The target was a Rhodococcus toxin of the RelE/ParE family, part of a type II toxin-antitoxin system. Its site comprised a helix near the N-terminus, the loop leading into it and neighbouring strands.

Target sequence: MAEITHTPNAAKTLDDLSMYVESLCPLDSEYIESEIKRVVQLIASSPNHPELRRAKFERAGRPFYVEVIKTSSYVDHDVAILWAMSAEEQPVILHYQLQYLR

The binder was an antibody Fv, with its heavy chain (HC) and light chain (LC) each numbered sequentially.

Starting design: VH: EVKLEESGGGLVQAGGSMKLSCVASGFIFEDYAMNWVRQSPEKGLEWVAEINPKHFLGATHYAESVKGRFSISRDDSRSTVYLQMNNLRAEDTGIYYCTRDFSDFFDDGPYWGQGTSVTVSS VL: DIVLTQSPASLAVSPGQRATISCRPSESVTRYGELFLNWFQQKPGQPPKLLIYAASYLASGVPARFTGSGSGTDFSLNIHPMEEDDIAMYFCQQYHRGRSTFGGGTKLEIK

Predicted starting complex, target first:
């Protein structure tokens, strides 16, 4: 099983996110948490898997990817997982946040 | 380069009020949680308050020892975080550091300002 | 809140020798497969500076003579070989759901 690195920012934002998911989506919090684990594990083991979004975003000259986990239809936010490939070709989780619906 | 510069400290009498400011530069301020951490010889390092960015609904958290007396706020347009301290007590005396939590996507460490000194006289 | 018990409170080490500092959280700091424990160095008149994050990863620019280890509720910071530049206070820190706590600190001196 592939191990995946969280930056200190990623670990903190994941911890914060779990609290906010419980607040915003109390009935779905276990589902959302299990989906986060599943997606993170997929990134860790198969960063090129066709299920993963391939669009690249850029910040400060550094590319990253975004995965979105749908929450409840009763809230206006989804969950986003931001990740990238390191120079050693290892996947790294960079950040977790709430994502506004469009 | 990330920089955090605190100001507003000084001497205040117990029961008084004081507002600290911290001006940030070198990063996209609105994307980060900001904190106040204080340090005294008697209690060491003590986290005081956190304010989250907009993508965590601007949520605030407080240490139990300051809850109801201190208020953290931010002005993203000025890259500034504030700490309003009311009903000050002697045990609030210390050096107050503004901190940015863990860096954005590719930075490694949290950043700390130089601190501003607060002395609460009885 | 999670209490972090550091030991010893002070430590004197000869240059070239090994310094070991302990941090024991009151409950596990493992979350989401990650260790939520950091180490900071603070020299007189300066703010704390991150040395180690996630228990064992060196922060940028930190020399390899610093190593962090441990898991669950038992963590250590090792400095080997000890150098005069390492005279400082050392703190462990943990974070959980918007709240952070620090260890009481360890003063490291030259023997």
């Amino acid at each position: 099983m592939a191990e995946i690195t969280h930056t200190p920012n990623a670990a903190k934002t994941l911890d914060d996110l779990s609290m906010y998911v419980e607040s915003l989506c109390p009935l779905d919090s276990e589902y959302i948490e299990s989906e986060i684990k599943r997606v993170v594990q997929l990134i860790a083991s198969s960063p090129n898997h066709p299920e993963l979004r391939r669009a690249k975003f850029e910040r400060a000259g550094r590319p990253f990817y975004v995965e979105v986990i749908k929450t409840s239809s009763y809230v206006d936010h989804d969950v986003a997982i931001l990740w990238a490939m390191s120079a050693e070709e290892q996947p790294v989780i960079l950040h977790y946040q709430l994502q506004y619906l469009r | 380069e990330v920089k955090l510069e605190e100001s507003g400290g000084g001497l205040v009498q117990a029961g008084g009020s004081m507002k600290l400011s911290c001006v940030a530069s070198g990063f996209i301020f609105e994307d980060y949680a900001m904190n106040w951490v204080r340090q005294s010889p008697e209690k060491g390092l003590e986290w005081v308050a956190e304010i989250n960015p907009k993508h965590f609904l601007g949520a605030t958290h407080y240490a139990e020892s300051v809850k109801g007396r201190f208020s953290i706020s931010r002005d993203d347009s000025r890259s500034t975080v504030y700490l309003q301290m009311n009903n000050l007590r002697a045990e609030d005396t210390g050096i107050y550091y503004c901190t940015r939590d863990f860096s954005d996507f590719f930075d490694d460490g949290p950043y700390w300002g130089q601190g501003t000194s607060v002395t609460v006289s009885s | 809140d999670i209490v972090l018990t550091q030991s010893p409170a002070s430590l004197a080490v000869s240059p070239g020798q090994r310094a070991t500092i302990s941090c024991r959280p009151s409950e596990s700091v493992t979350r989401y497969g990650e260790l939520f424990l950091n180490w900071f160095q603070q020299k007189p008149g300066q703010p704390p500076k991150l040395l180690i994050y996630a228990a064992s990863y060196l922060a940028s620019g930190v020399p390899a003579r610093f190593t962090g280890s441990g898991s669950g509720t038992d963590f250590s910071l090792n400095i080997h070989p000890m150098e005069e530049d390492d005279i400082a206070m050392y703190f462990c820190q943990q974070y959980h759901r918007g709240r952070s706590t620090f260890g009481g600190g360890t003063k490291l001196e030259i023997k």

All structures and binding effects described here were inferred by computation, not observed in experiments. Each step edited the incumbent, the best design so far, and was compared with it. Binder residues are marked HC or LC, and unmarked residues belong to the target.

Step 1 made the edit LC Y95W in CDR-L3. The tyrosine had rested against Lys12 and Asp15 on the target helix and hydrogen-bonded to Asp16. Following the edit, the complex showed impaired binding in the prediction, and the starting design remained the incumbent. No reliable pose emerged, so a poor fit of the larger indole against the helix was only a possibility.

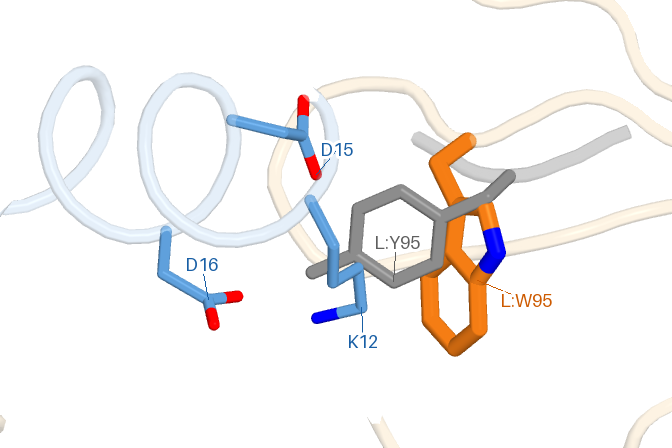
LC Y95W beside Lys12, Asp15 and Asp16, with the old side chain gray, the new one orange and target residues blue. Dashes in these pictures mark polar contacts in a single prediction; the text goes by what most predictions agree on, which may be fewer bonds.

Step 2 tried HC F56Y in CDR-H2. The phenylalanine had bridged helix and strand, touching Thr13, Asp16, Leu17, Tyr20, Gln97 and Leu98. Predicted affinity class for this edit: compromised. The variant could not be placed with confidence and was dropped. Burying a hydroxyl in this partly hydrophobic space may have been costly.

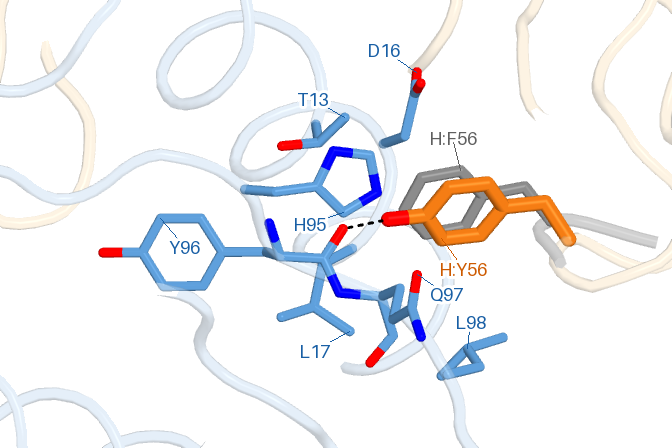
HC F56Y with Thr13, Asp16, Leu17, Gln97 and Leu98.

Step 3 paired HC I28T with LC R97N. The CDR-H1 isoleucine had only grazed Arg59. The CDR-L3 arginine had formed a salt bridge with Glu22, lain against Met19, and hydrogen-bonded to Ser18 and, through backbone, to Asp15. Given both edits, the binder was expected to bind worse, and neither was kept. Its pose was uncertain. Loss of the arginine's reach and charge seemed the likelier cause, although the edits were not separated.

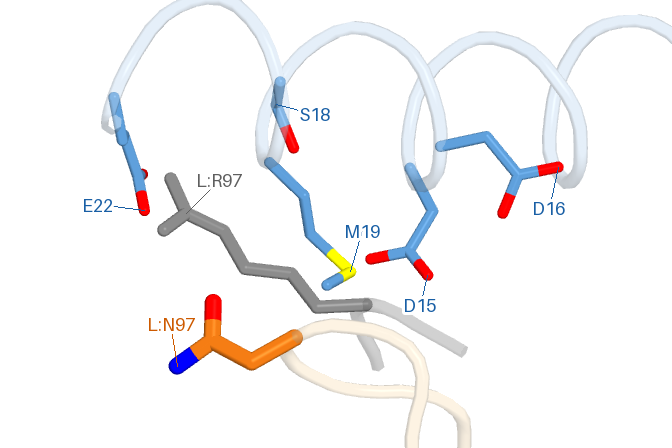
LC R97N with Asp15, Ser18, Met19 and Glu22.

Step 4 introduced HC F56K, replacing the ring that sat between Leu17 on the helix and Leu98 on the strand. Following this edit, modelled binding was impaired, and the incumbent stood. There was no dependable structure to inspect, but a flexible, charged side chain was probably a poor substitute for a flat, nonpolar one near these leucines.

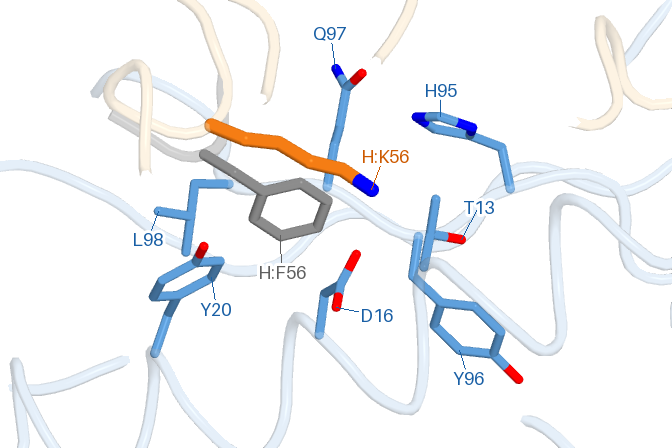
HC F56K laid onto the incumbent's pose, with Thr13, Asp16, Tyr20 and Leu98.

Step 5 combined HC L57I and HC F106Y. The CDR-H2 leucine had touched Leu24 and Leu98, and the CDR-H3 phenylalanine had lain against Arg62, Ala84 and Leu94. Computed affinity class for the pair: compromised. Both were discarded, and no clear binding arrangement was found. Either the shifted branch point or the added hydroxyl could have disturbed nonpolar packing.

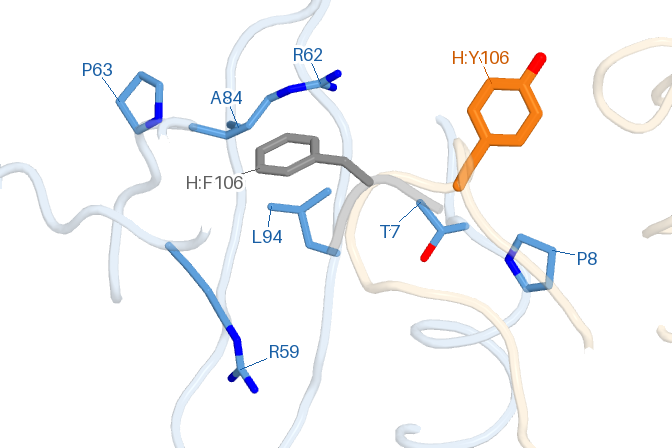
HC F106Y laid onto the incumbent's pose, with Arg59, Arg62, Ala84 and Leu94.

Step 6 made HC D108L and LC F36Y. The CDR-H3 aspartate had held no lasting contact with the target, while the CDR-L1 phenylalanine had covered Ala11 and Asp15. With these edits, the binder was predicted to bind worse, so the incumbent stayed. The pose was unresolved. A hydroxyl crowding the helix and a change in CDR-H3 shape were both plausible causes.

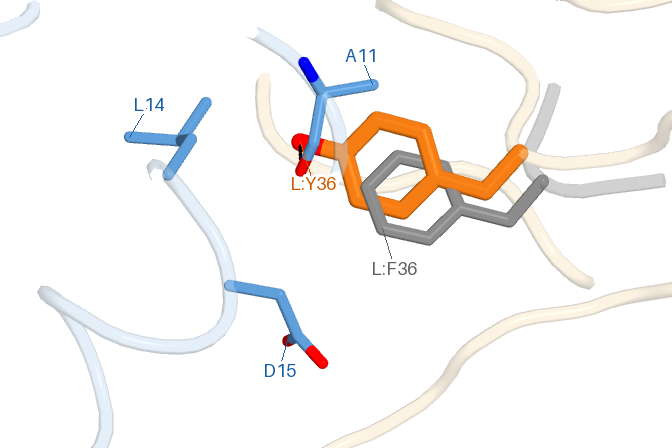
LC F36Y with Ala11, Leu14 and Asp15.

Step 7 coupled HC F102V with LC R97N. The CDR-H3 phenylalanine had sat on Pro8 and Asn9 at the start of the helix, and the arginine had run along it from Asp15 to Glu22. Following the edits, the complex showed impaired computed binding, and the pair was set aside without a trustworthy pose. Shorter side chains may have loosened both ends of the helix contact. LC R97N had now appeared in two setbacks, but never alone.

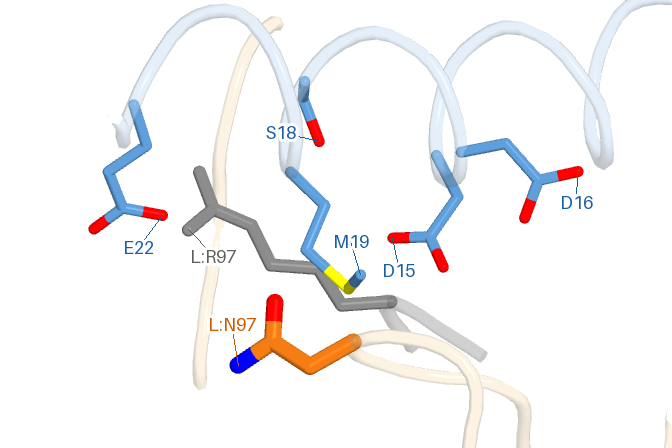
LC R97N near Asp15, Asp16, Ser18, Met19 and Glu22.

Step 8 brought together HC H55F and HC F106Y. The CDR-H2 histidine had leaned on His95 and Gln97, hydrogen-bonding to the former, and the phenylalanine had contacted Arg62, Ala84 and Leu94. Predicted affinity class for the pair: improved. This variant became the incumbent.

HC Phe55 still lay against His95 and Gln97, and its backbone now hydrogen-bonded to that of Leu98, whereas HC Tyr106 only brushed Arg59 and Arg62. Elsewhere, LC Arg97 gained a salt bridge to Asp15 and HC Glu50 no longer sat near the like-charged Asp16, though HC Asp104 lost its salt bridge to Arg59. Better seating of CDR-H2 along the strand was a plausible reason, but neither edit could be credited alone.

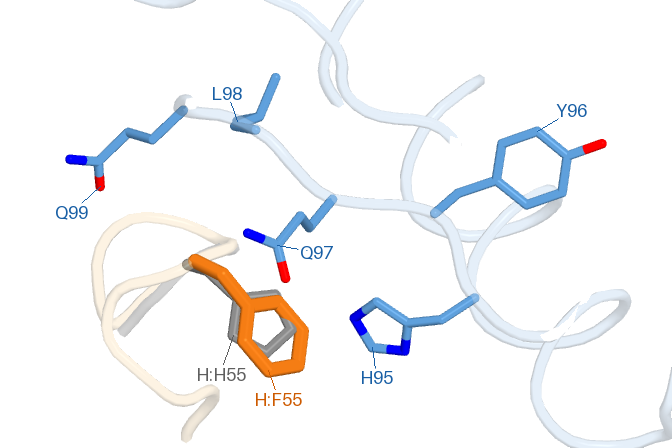
HC H55F with His95, Gln97 and Leu98.

Step 9 applied HC D31E and HC N52K. In the incumbent, the CDR-H1 aspartate had scarcely reached Arg59, and the CDR-H2 asparagine had hydrogen-bonded to Tyr20. Given these edits, the binder was expected to bind better, and both were carried forward. HC Glu31 formed a salt bridge with Arg59, while HC Lys52 settled against Asp16 and paired with its charge. Each longer side chain apparently brought a complementary charge within reach, although their shares of the gain were unknown.

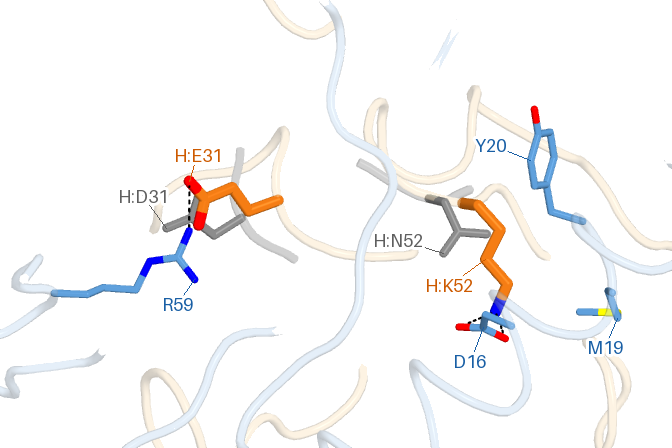
HC N52K and HC D31E with Asp16, Tyr20 and Arg59.

Step 10 tested HC L57S. By then the leucine was nestled among Tyr20, His77, Leu98 and Tyr100. Following the edit, predicted binding was severely impaired, and the leucine was retained. Serine made only glancing contact with Tyr100. HC Lys52 also lost its packing against Asp16, and HC Phe55 lost its His95 packing and its backbone bond to Leu98. The leucine's bulk therefore seemed both to fill a hydrophobic patch and to brace the loop.

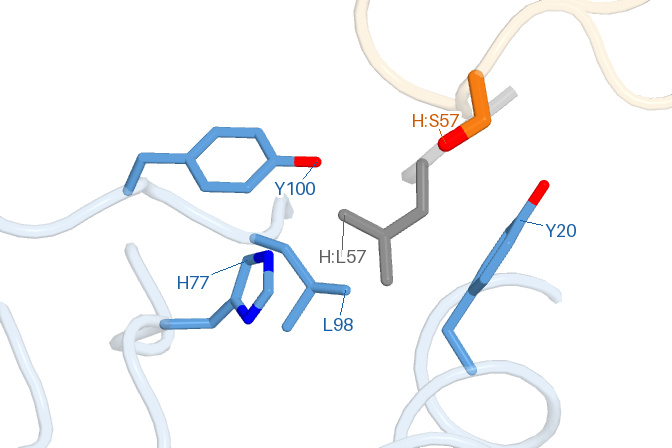
HC L57S with Tyr20, His77, Leu98 and Tyr100.

Step 11 joined HC Y106W to LC Y95N. The HC tyrosine had been resting on Arg59 and Ala60, and the LC tyrosine had touched Lys12 and hydrogen-bonded to Asp16. Modelled affinity class for the pair: heavily compromised. Neither was kept.

The tryptophan reached Arg62, Ala84 and Leu94, but the asparagine hardly met Lys12 or Asp15. Other LC packing on Pro8, Lys12 and Met19 disappeared, and Lys12 gained a salt bridge to HC Glu50 while coming close to the like-charged HC Lys52. A loosened LC hold on the helix may have outweighed the new contacts, with either edit potentially responsible.

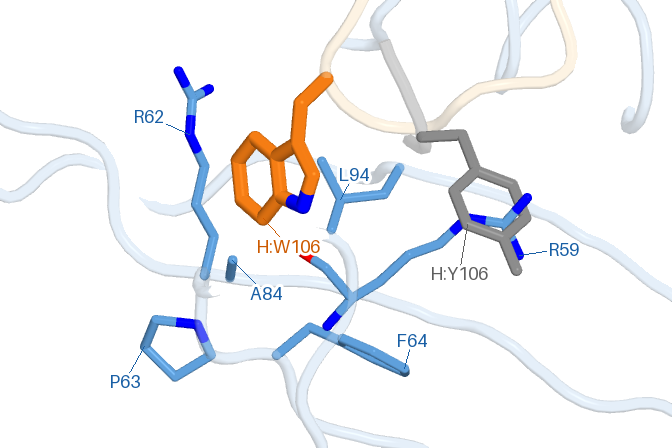
HC Y106W with Arg59, Arg62, Ala84 and Leu94, the incumbent laid onto the variant's pose.

Step 12 made HC F56A, where the ring had been contacting Thr13, Asp16, Leu17, Gln97 and Leu98. With alanine there, the binder was predicted to bind far worse, and the incumbent stood. No pose was convincing. A methyl group presumably could not fill the space between helix and strand. Together with the tyrosine and lysine results, this suggested a need for both bulk and nonpolar character.

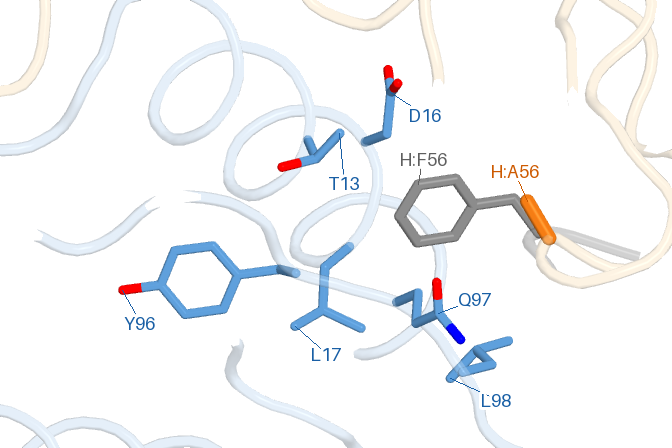
HC F56A laid onto the incumbent's pose, with Thr13, Asp16, Leu17 and Leu98.

Step 13 tried HC K52R. The lysine had lain against Asp16 in a salt bridge. Following the edit, the complex showed greatly impaired binding in the computation, and lysine stayed. The variant's placement was too uncertain to supply an explanation. Positive charge alone was apparently insufficient, perhaps because the broad guanidinium group did not fit where the small amine had.

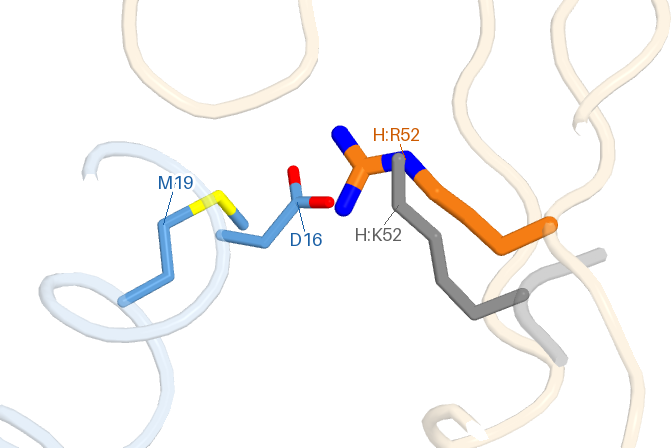
HC K52R with Asp16 and Met19.

Step 14 introduced LC E34Q in CDR-L1, where the glutamate had touched Pro8 and Ala11. Computed affinity class for this edit: improved. It entered the incumbent. Glutamine preserved those contacts, added Thr7 and hydrogen-bonded to the backbone of His6. HC Phe102 gained contact with Lys12, while LC Tyr95 gave up its bond to Asp16. A neutral amide probably suited this largely uncharged patch because it is cheaper to bury than a carboxylate and can donate a hydrogen bond.

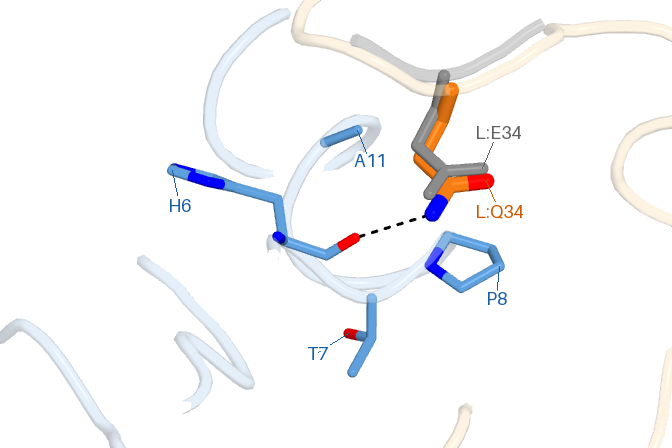
LC E34Q with His6, Thr7, Pro8 and Ala11.

Step 15 combined HC K54I and HC F55N in CDR-H2. The lysine had leaned on Tyr100, and the phenylalanine had covered His95 and Gln97 while bonding backbone to backbone with Leu98. Given both edits, the binder was expected to bind much worse, and they were dropped. No secure pose was obtained. Removing the ring may have unseated the loop from the strand, but an effect of the isoleucine could not be excluded.

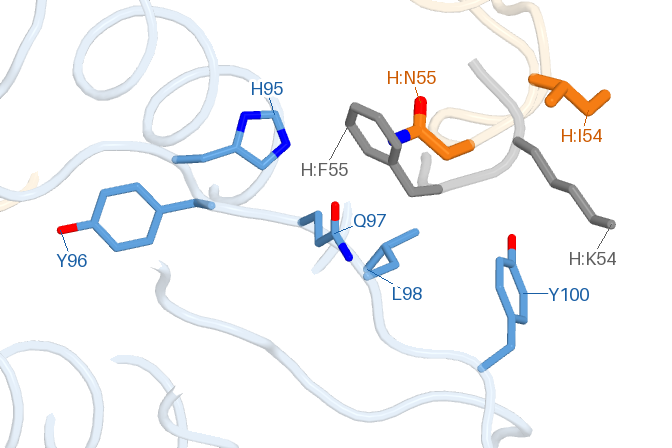
HC F55N and HC K54I with His95, Gln97, Leu98 and Tyr100.

Step 16 made LC H96L in CDR-L3. The histidine had hydrogen-bonded to Asp15. Following the edit, the complex showed improved predicted binding, and the variant became the incumbent. Leucine only skimmed Asp15, so its own contacts did not explain the gain. However, LC Arg31 now formed a salt bridge with Asp15, and both it and LC Arg97 gained hydrogen bonds to Ser18. Removing the histidine may have freed Asp15 for a charged partner.

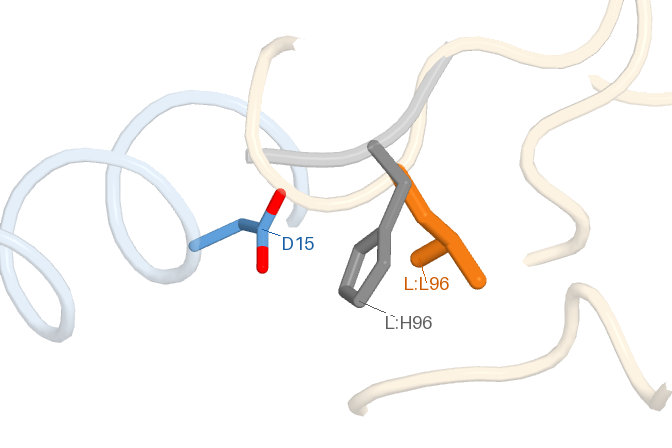
LC H96L with Asp15.

That incumbent was the best design overall, carrying HC D31E, N52K, H55F and F106Y with LC E34Q and H96L. It was predicted to bind far better than the starting design, and its interface was modelled with confidence.

Final design: VH: EVKLEESGGGLVQAGGSMKLSCVASGFIFEEYAMNWVRQSPEKGLEWVAEIKPKFFLGATHYAESVKGRFSISRDDSRSTVYLQMNNLRAEDTGIYYCTRDFSDFYDDGPYWGQGTSVTVSS VL: DIVLTQSPASLAVSPGQRATISCRPSESVTRYGQLFLNWFQQKPGQPPKLLIYAASYLASGVPARFTGSGSGTDFSLNIHPMEEDDIAMYFCQQYLRGRSTFGGGTKLEIK

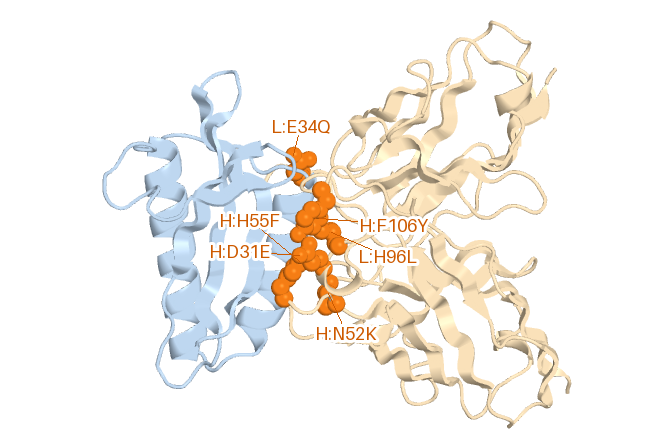
The whole final complex, with the target pale blue, the binder pale orange and side chains that differ from the start as orange spheres.

For this target, the predictions favored a hydrophobic CDR-H2 where helix met strand: HC Phe55 along His95 and Gln97, HC Phe56 between Leu17 and Leu98, and HC Leu57 against Tyr20 and His77. Around it, they favored complementary charges of suitable length and shape, with HC Lys52 at Asp16, HC Glu31 at Arg59, LC Arg31 at Asp15 and LC Arg97 at Glu22. Neutral LC Gln34 suited the entry to the helix, and LC Leu96 was preferred to histidine beside Asp15. Aromatic side chains completed the modelled interface, with HC Phe102, LC Phe36 and LC Tyr95 on the helix and the never-edited HC Phe105 against Phe64, Leu82 and Leu94.

The clearest things to avoid were shrinking HC Phe56 or HC Leu57 and exchanging HC Lys52 for arginine. Adding a hydroxyl or charge at HC Phe56 and enlarging LC Tyr95 also lowered predicted binding. Asparagine in place of HC Phe55, LC Tyr95 or LC Arg97 was disfavored too, although that evidence came only from paired edits.